The target is a LysR family transcriptional regulator from Dehalococcoidia, possibly a single domain of it, and the binder is a 116-residue nanobody. All structures and outcomes here come from computation, and no affinity has been measured.

Target sequence: MESRKKKTGKVVKAGAEKRSRVKYRAQGKVWMEKEGEVYMGWGRVELLERIGIYGSIAAAARSMNMSYRNAWLEVDEMNRLAPTPLVEKETGGVGGGNARLTAEGQGIIEEYNELTRKFHEFLKRFA

Starting nanobody: QVQLQESGGGLVQAGGSLRLSCAASGNSISDYAVGWYRQAPGKEREFVAGILDGITNYADSVKGRFTISRDNAKNTVYLQMNSLKPEDTAVYYCAAWKIGSGVIYWGQGTQVTVSS

Backbone model:
Amino acid sequence: MESRKKKTGKVVKAGAEKRSRVKYRAQGKVWMEKEGEVYMGWGRVELLERIGIYGSIAAAARSMNMSYRNAWLEVDEMNRLAPTPLVEKETGGVGGGNARLTAEGQGIIEEYNELTRKFHEFLKRFA
Amino acid sequence: QVQLQESGGGLVQAGGSLRLSCAASGNSISDYAVGWYRQAPGKEREFVAGILDGITNYADSVKGRFTISRDNAKNTVYLQMNSLKPEDTAVYYCAAWKIGSGVIYWGQGTQVTVSS
């Protein structure tokens, strides 16, 4: 979750008593960029995870309530940005949209998940 | 916290069968994605089979020979391996994770050796 309140700077306090009653938890999102473009983020990693298990872009998309067209475009964009393709698409089959993760695809899932884990451990220190 | 323990590996002649188990402790994995992976010496770890929400998937090299299944009452996932070939020789690992959680749990691996 990303807050868009940067220009306000601070929340105006209603009163010291009220602010001390509620314990909040810090939350955040992290993503990876390549040359200014979003490469890997929360939604893309989930799509990859589901492709890896289901073996199908269509099945992964359905499980996320994402259109097949959007899932296909996301895979294409990730493959363009990656050093080697993350997903190999199998053409022509009766099932249509058969797919598998490559070694790079499995690796980036693990790398992103570890980054997220470290980020959330850091955030716990602010709550 | 989830701990995974593989078992059922061993030495078997080509054409034989083995059943691997991935037993989970610490928390239920009934709604987790679970995958079996294998790594032969000098090679990268590769996907073998996966299961999530009752949907299964297999690497082409094992389709028709291997079957993944889940027994939620025992908190265990199985890999039935039939018609084994020498090229199936590897250390087999299970991994389990809740999709989007950022945490993947791995077992320690079990050796499968298929003699010709």

Numbering runs sequentially along each chain, without an antibody scheme. The starting design sits on a mostly helical face of the target. The binder's Ala33 (CDR1), Leu52 (CDR2) and Trp97 (CDR3) rest against target Ile53. In CDR2, Leu52, Ile55 and Asn57 touch target Tyr54, and Asp53 hydrogen-bonds to it. In CDR3, Ile99 lies against target Glu46, Glu49 and Arg50, while the backbone of Gly100 bonds to Glu49.

Each trial makes one substitution in the binder and is compared with the reference, meaning the best design so far.

Q: Would I55E hurt how this binder sticks to the target?

A: Yes, it is predicted to hurt. The binder's Ile55 lies against target Tyr54, whereas the glutamate variant has no reliable placement. A charged group probably makes a poor substitute for a hydrocarbon beside that ring.

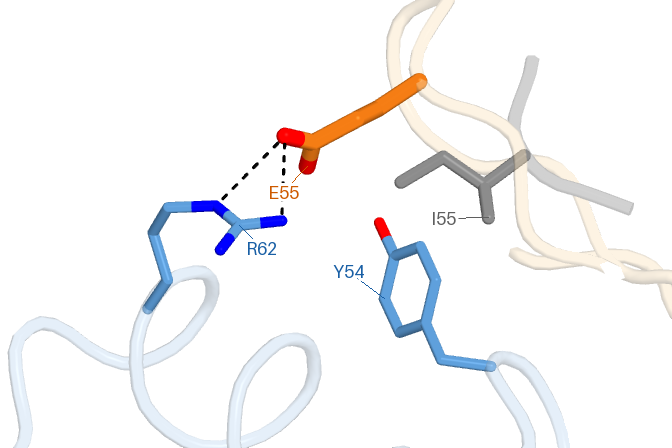
I55E near target Tyr54 and Arg62, with the old side chain gray, the new one orange and target residues blue. These views use one predicted model apiece and draw its polar contacts as dashes; the description keeps to bonds found in a majority of the models.

Q: True or false: W97Y would cost the binder some of its predicted binding.

A: True, modelled binding is lost. Trp97 in CDR3 leans on target Ile53, and with tyrosine the complex becomes uncertain. The smaller ring may give up contact without reaching a new partner.

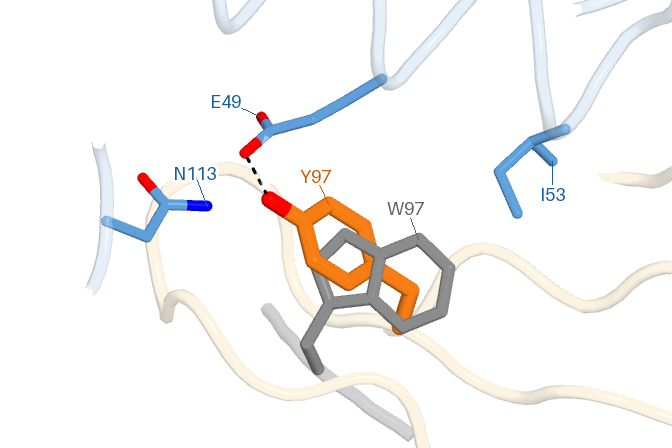
W97Y with target Glu49, Ile53 and Asn113.

Q: Is the I55F variant expected to be a stronger binder?

A: No, it is predicted to be weaker. Phenylalanine keeps this CDR2 position nonpolar, yet no dependable pose replaces the one with isoleucine against target Tyr54. Shape appears to matter as well as greasiness.

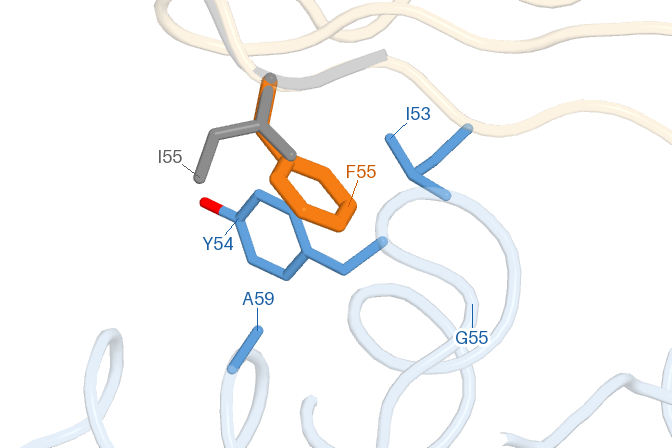
I55F laid onto the earlier design's pose, with target Ile53, Tyr54, Gly55 and Ala59.

Q: Judge the I55T variant: does predicted binding drop?

A: Yes, it drops. Threonine branches as isoleucine does, but is shorter and polar, and this variant also cannot be placed with confidence. Together, these substitutions suggest that target Tyr54 suits isoleucine's combination of size, shape and nonpolar surface. The starting design remains the reference.

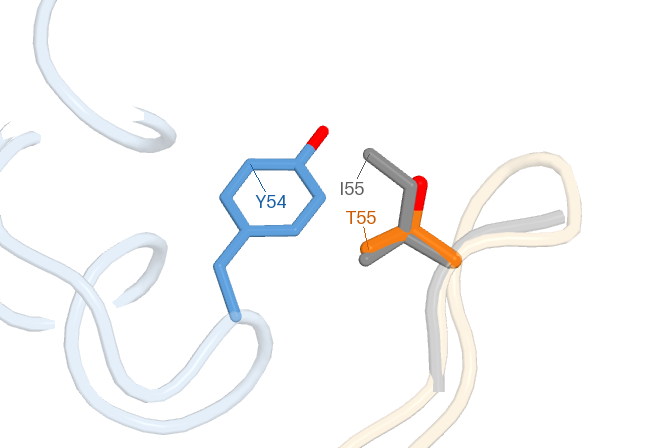
I55T laid onto the earlier design's pose, with target Tyr54.

Q: Would G100H hurt the binder's hold on the target?

A: No, it should help, according to the prediction. Gly100 offers only a backbone hydrogen bond to target Glu49. Histidine keeps that, adds a backbone bond to target Asn113, hydrogen-bonds to Trp42 and nestles against Trp42 and Glu46. A flat, polar ring seems well suited to these aromatic and acidic neighbors.

The pose also shifts. The binder's framework Phe47 meets target Ile53 and Tyr54, and the Leu52 backbone bonds to Tyr54, while binder Asp53 loses its bond there. The gain may partly reflect this reseating. G100H is carried forward in the new reference.

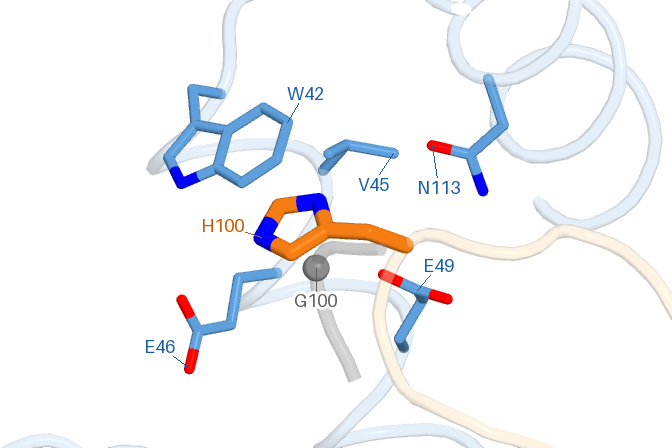
G100H with target Trp42, Val45, Glu46, Glu49 and Asn113.

Q: True or false: N57D would cost the binder some of its modelled binding.

A: True, a great deal of predicted binding is lost. In the reference, Asn57 of CDR2 touches target Tyr54 and hydrogen-bonds to its backbone. The aspartate variant finds no convincing pose. Aspartate is nearly the same shape, but it is charged and lacks the amide's hydrogen-bond donor, which may be what that backbone needs.

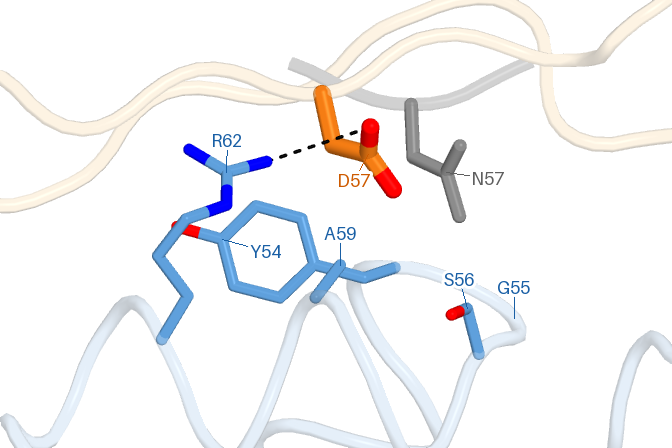
N57D with target Tyr54, Gly55, Ser56, Ala59 and Arg62.

Q: Is the W97R variant predicted to be a stronger binder?

A: Yes, much stronger in the model. Arginine preserves tryptophan's contact with target Ile53 and adds a hydrogen bond to target Gln106. Its long stem can plausibly serve as the nonpolar surface while its charged tip reaches a polar partner.

Elsewhere, the binder's framework Tyr37 bonds to the backbone of target Gly52, and Phe47 reaches target Gly55. Binder Leu52 moves its packing from target Tyr54 to Ile53, and binder Ile55 loses a contact with target Ser63. The reference now carries W97R and G100H.

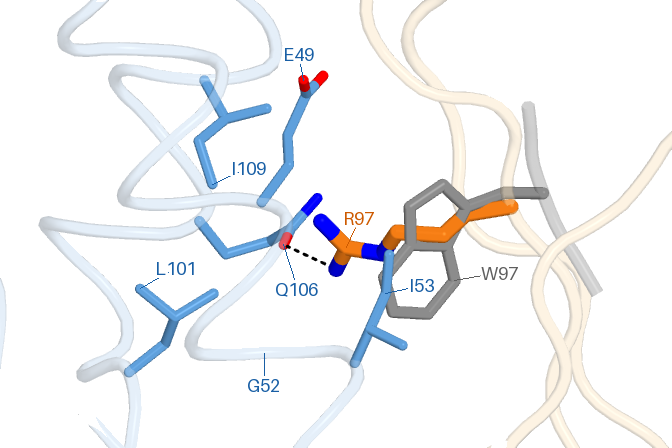
W97R with target Glu49, Gly52, Ile53, Leu101, Gln106 and Ile109.

Q: Judge the I99K variant: does computed binding drop?

A: Yes, it drops sharply. The binder's Ile99 now sits against target Glu46 and Ile53, and lysine leaves the docking unresolved. A positive charge looks attractive near glutamates, but the position seems to need compact nonpolar bulk instead.

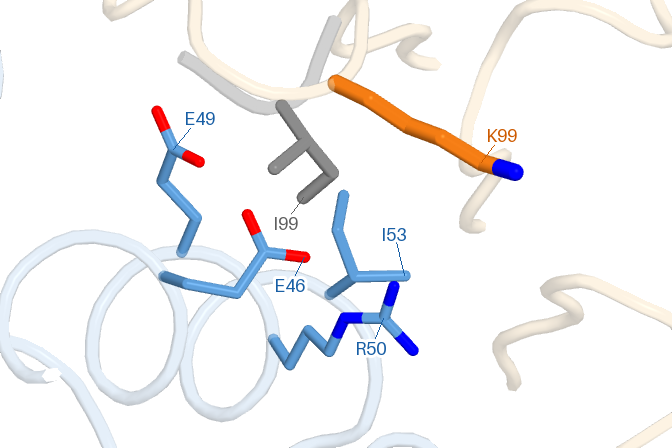
I99K with target Glu46, Glu49, Arg50 and Ile53.

Q: Would I99V hurt how well the binder sticks?

A: Yes, it is expected to hurt. Valine, one carbon shorter, still touches target Glu46 but no longer reaches target Ile53. Binder Ile55 regains target Ser63, which apparently does not make up for the smaller side chain.

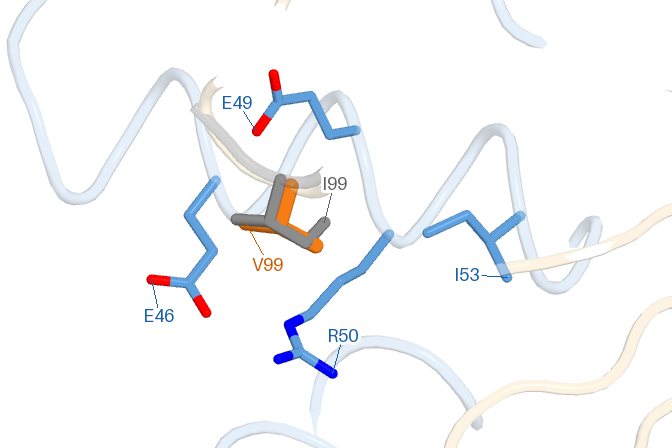
I99V with target Glu46, Glu49, Arg50 and Ile53.

Q: True or false: R97H would cost the binder some of its predicted binding.

A: True, and the modelled loss is large. Histidine still meets target Ile53 but drops arginine's hydrogen bond to Gln106. The binder's Leu52 and Ile99 also lose target Ile53, although Ile55 picks up target Ser63 and Ile99 picks up Arg50. None of the rings tried here matches arginine, perhaps because they lack its flexible reach and charged tip.

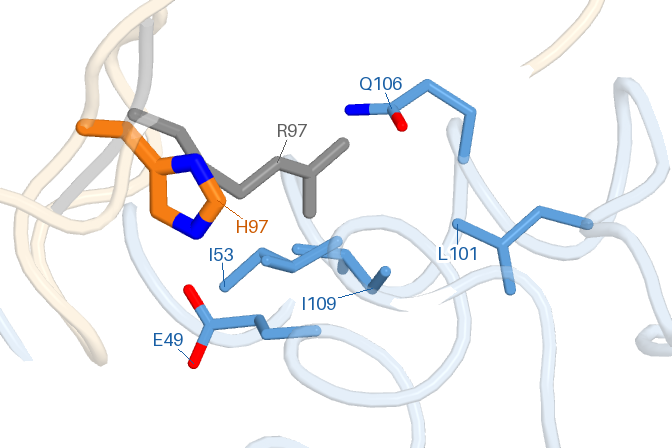
R97H with target Glu49, Ile53, Leu101, Gln106 and Ile109.

Q: Is the A33G variant a stronger binder in the model?

A: Yes, it is predicted to be stronger. Ala33 in CDR1 presses on target Ile53, which glycine only grazes. Meanwhile, binder Arg97 gains contact with target Glu49, the Gly102 backbone bonds to target Gln106, and Ile55 recovers target Ser63, though Ile99 loses Ile53. Removing the methyl may give the loops room to settle. A33G joins the reference.

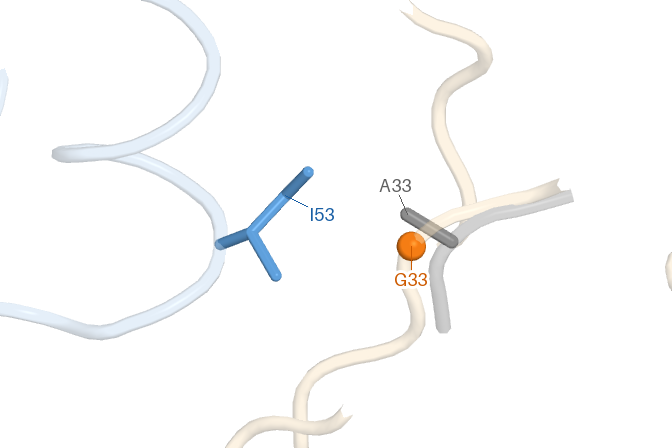
A33G with target Ile53.

Q: Judge the I99G variant: does predicted binding drop?

A: Yes, it falls steeply. In this reference, Ile99 lies along target Glu46 and Glu49, while glycine scarcely brushes Glu49. Two hydrogen bonds also disappear, from binder His100 to target Glu46 and from the Gly102 backbone to target Gln106. Isoleucine may both fill space and brace CDR3.

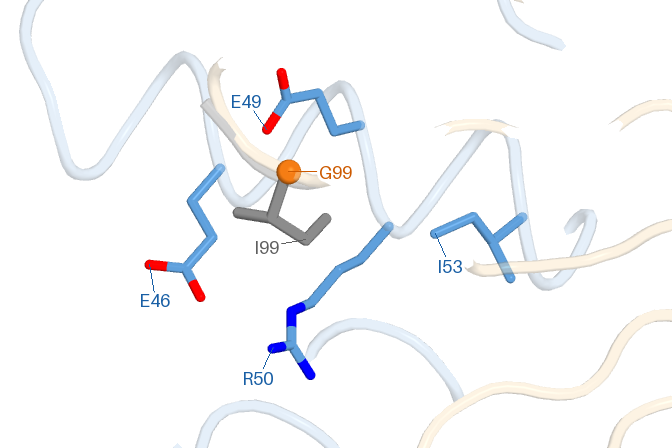
I99G with target Glu46, Glu49, Arg50 and Ile53.

Q: Would L52F hurt the binder's grip on the target?

A: No, the prediction shows no real effect. The binder's Leu52 touches target Ile53 and bonds through its backbone to Tyr54. Phenylalanine keeps both interactions and adds packing against target Arg50 and Tyr54. The ring seems to fit without offering an advantage, so the reference keeps leucine.

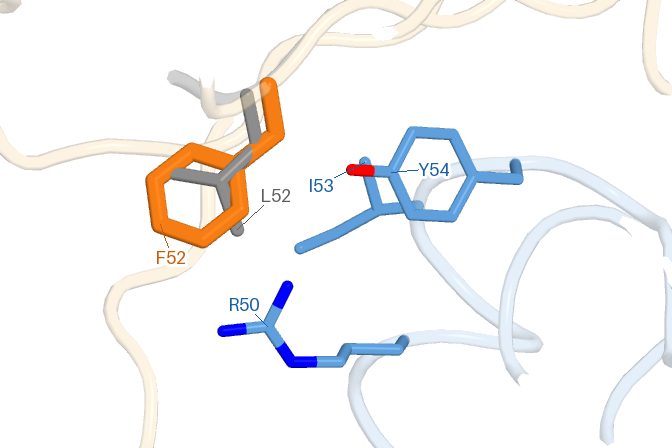
L52F with target Arg50, Ile53 and Tyr54.

Q: True or false: L52I would cost the binder some of its computed binding.

A: True, predicted binding is lost. Like phenylalanine, isoleucine keeps leucine's contacts and adds target Arg50 and Tyr54. Binder Ile55 gains a backbone bond to Tyr54 but loses target Ser63. These contacts do not readily explain the decline, though branching next to the backbone may suit the loop poorly.

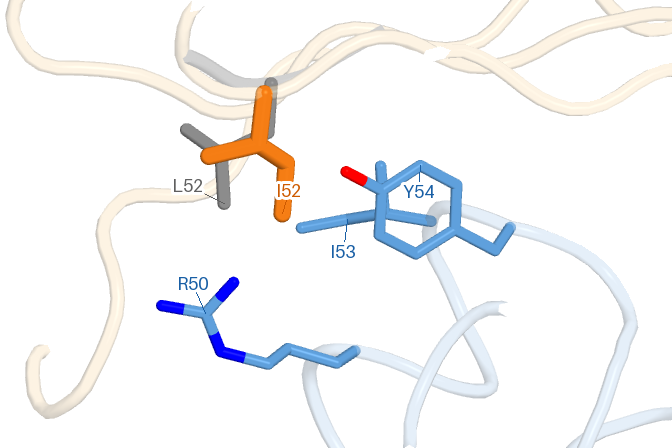
L52I with target Arg50, Ile53 and Tyr54.

Q: Is the G33L variant expected to be a stronger binder?

A: No, it is predicted to be far weaker. Where glycine hardly meets target Ile53, leucine contacts Arg50, Ile53 and Tyr54. Binder Phe47 gains target Ile53 and the Ile55 backbone bonds to Tyr54, but Leu52 loses Ile53 and Gly102 loses its bond to target Gln106. With glycine ahead of both alanine and leucine, bulk here probably obstructs a better fit nearby.

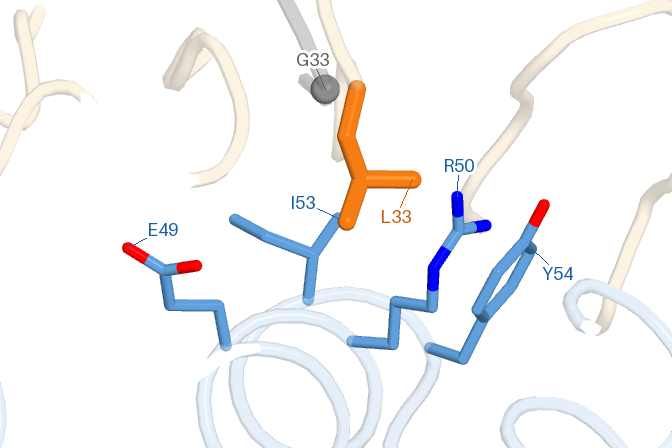
G33L with target Glu49, Arg50, Ile53 and Tyr54.

Q: Judge the G50L variant: does modelled binding drop?

A: Yes, it drops heavily. The binder's Gly50 in CDR2 only skims target Ile53 and Tyr54, and the leucine variant yields no trustworthy complex. What looks like a gap to fill may be clearance that those target side chains need.

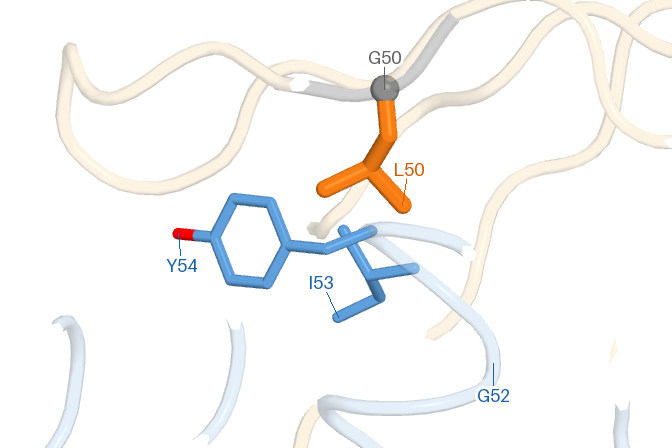
G50L laid onto the earlier design's pose, with target Gly52, Ile53 and Tyr54.

The best design overall carries A33G, W97R and G100H. It is predicted to bind far better than the start, and its interface is modelled with confidence.

Final nanobody: QVQLQESGGGLVQAGGSLRLSCAASGNSISDYGVGWYRQAPGKEREFVAGILDGITNYADSVKGRFTISRDNAKNTVYLQMNSLKPEDTAVYYCAARKIHSGVIYWGQGTQVTVSS

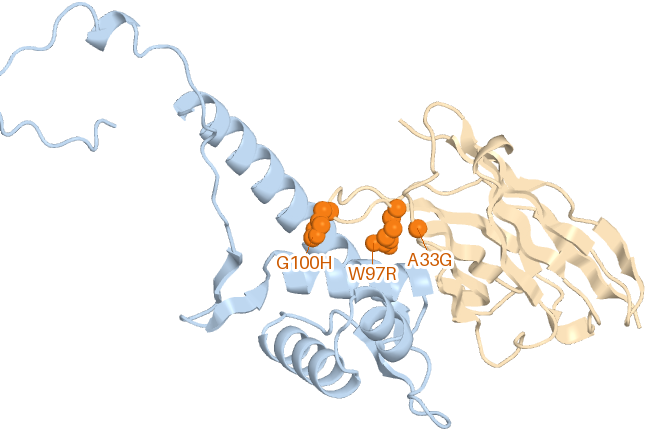
The whole final complex, with the target pale blue, the binder pale orange and side chains that differ from the start as orange spheres.

The predictions favor a binder that wraps target Ile53 and Tyr54 while leaving them room. That means glycine at binder positions 33 and 50, leucine or phenylalanine at 52, isoleucine at 55, and the neutral amide of Asn57 against the Tyr54 backbone. Framework Tyr37 and Phe47 complete this patch, although neither is varied here.

In CDR3, the predictions favor arginine at 97, spanning target Glu49, Ile53 and Gln106. They also favor isoleucine at 99 along target Glu46 and Glu49, and histidine at 100 hydrogen-bonding to Trp42 and Glu46, with the Gly102 backbone meeting Gln106.

They argue against bulk at binder positions 33 and 50, isoleucine at 52, acidic, aromatic or small polar replacements at 55, aspartate at 57, the rings tried at 97, and lysine or smaller side chains at 99. On this target, extra contacts at one position do not by themselves improve predicted binding.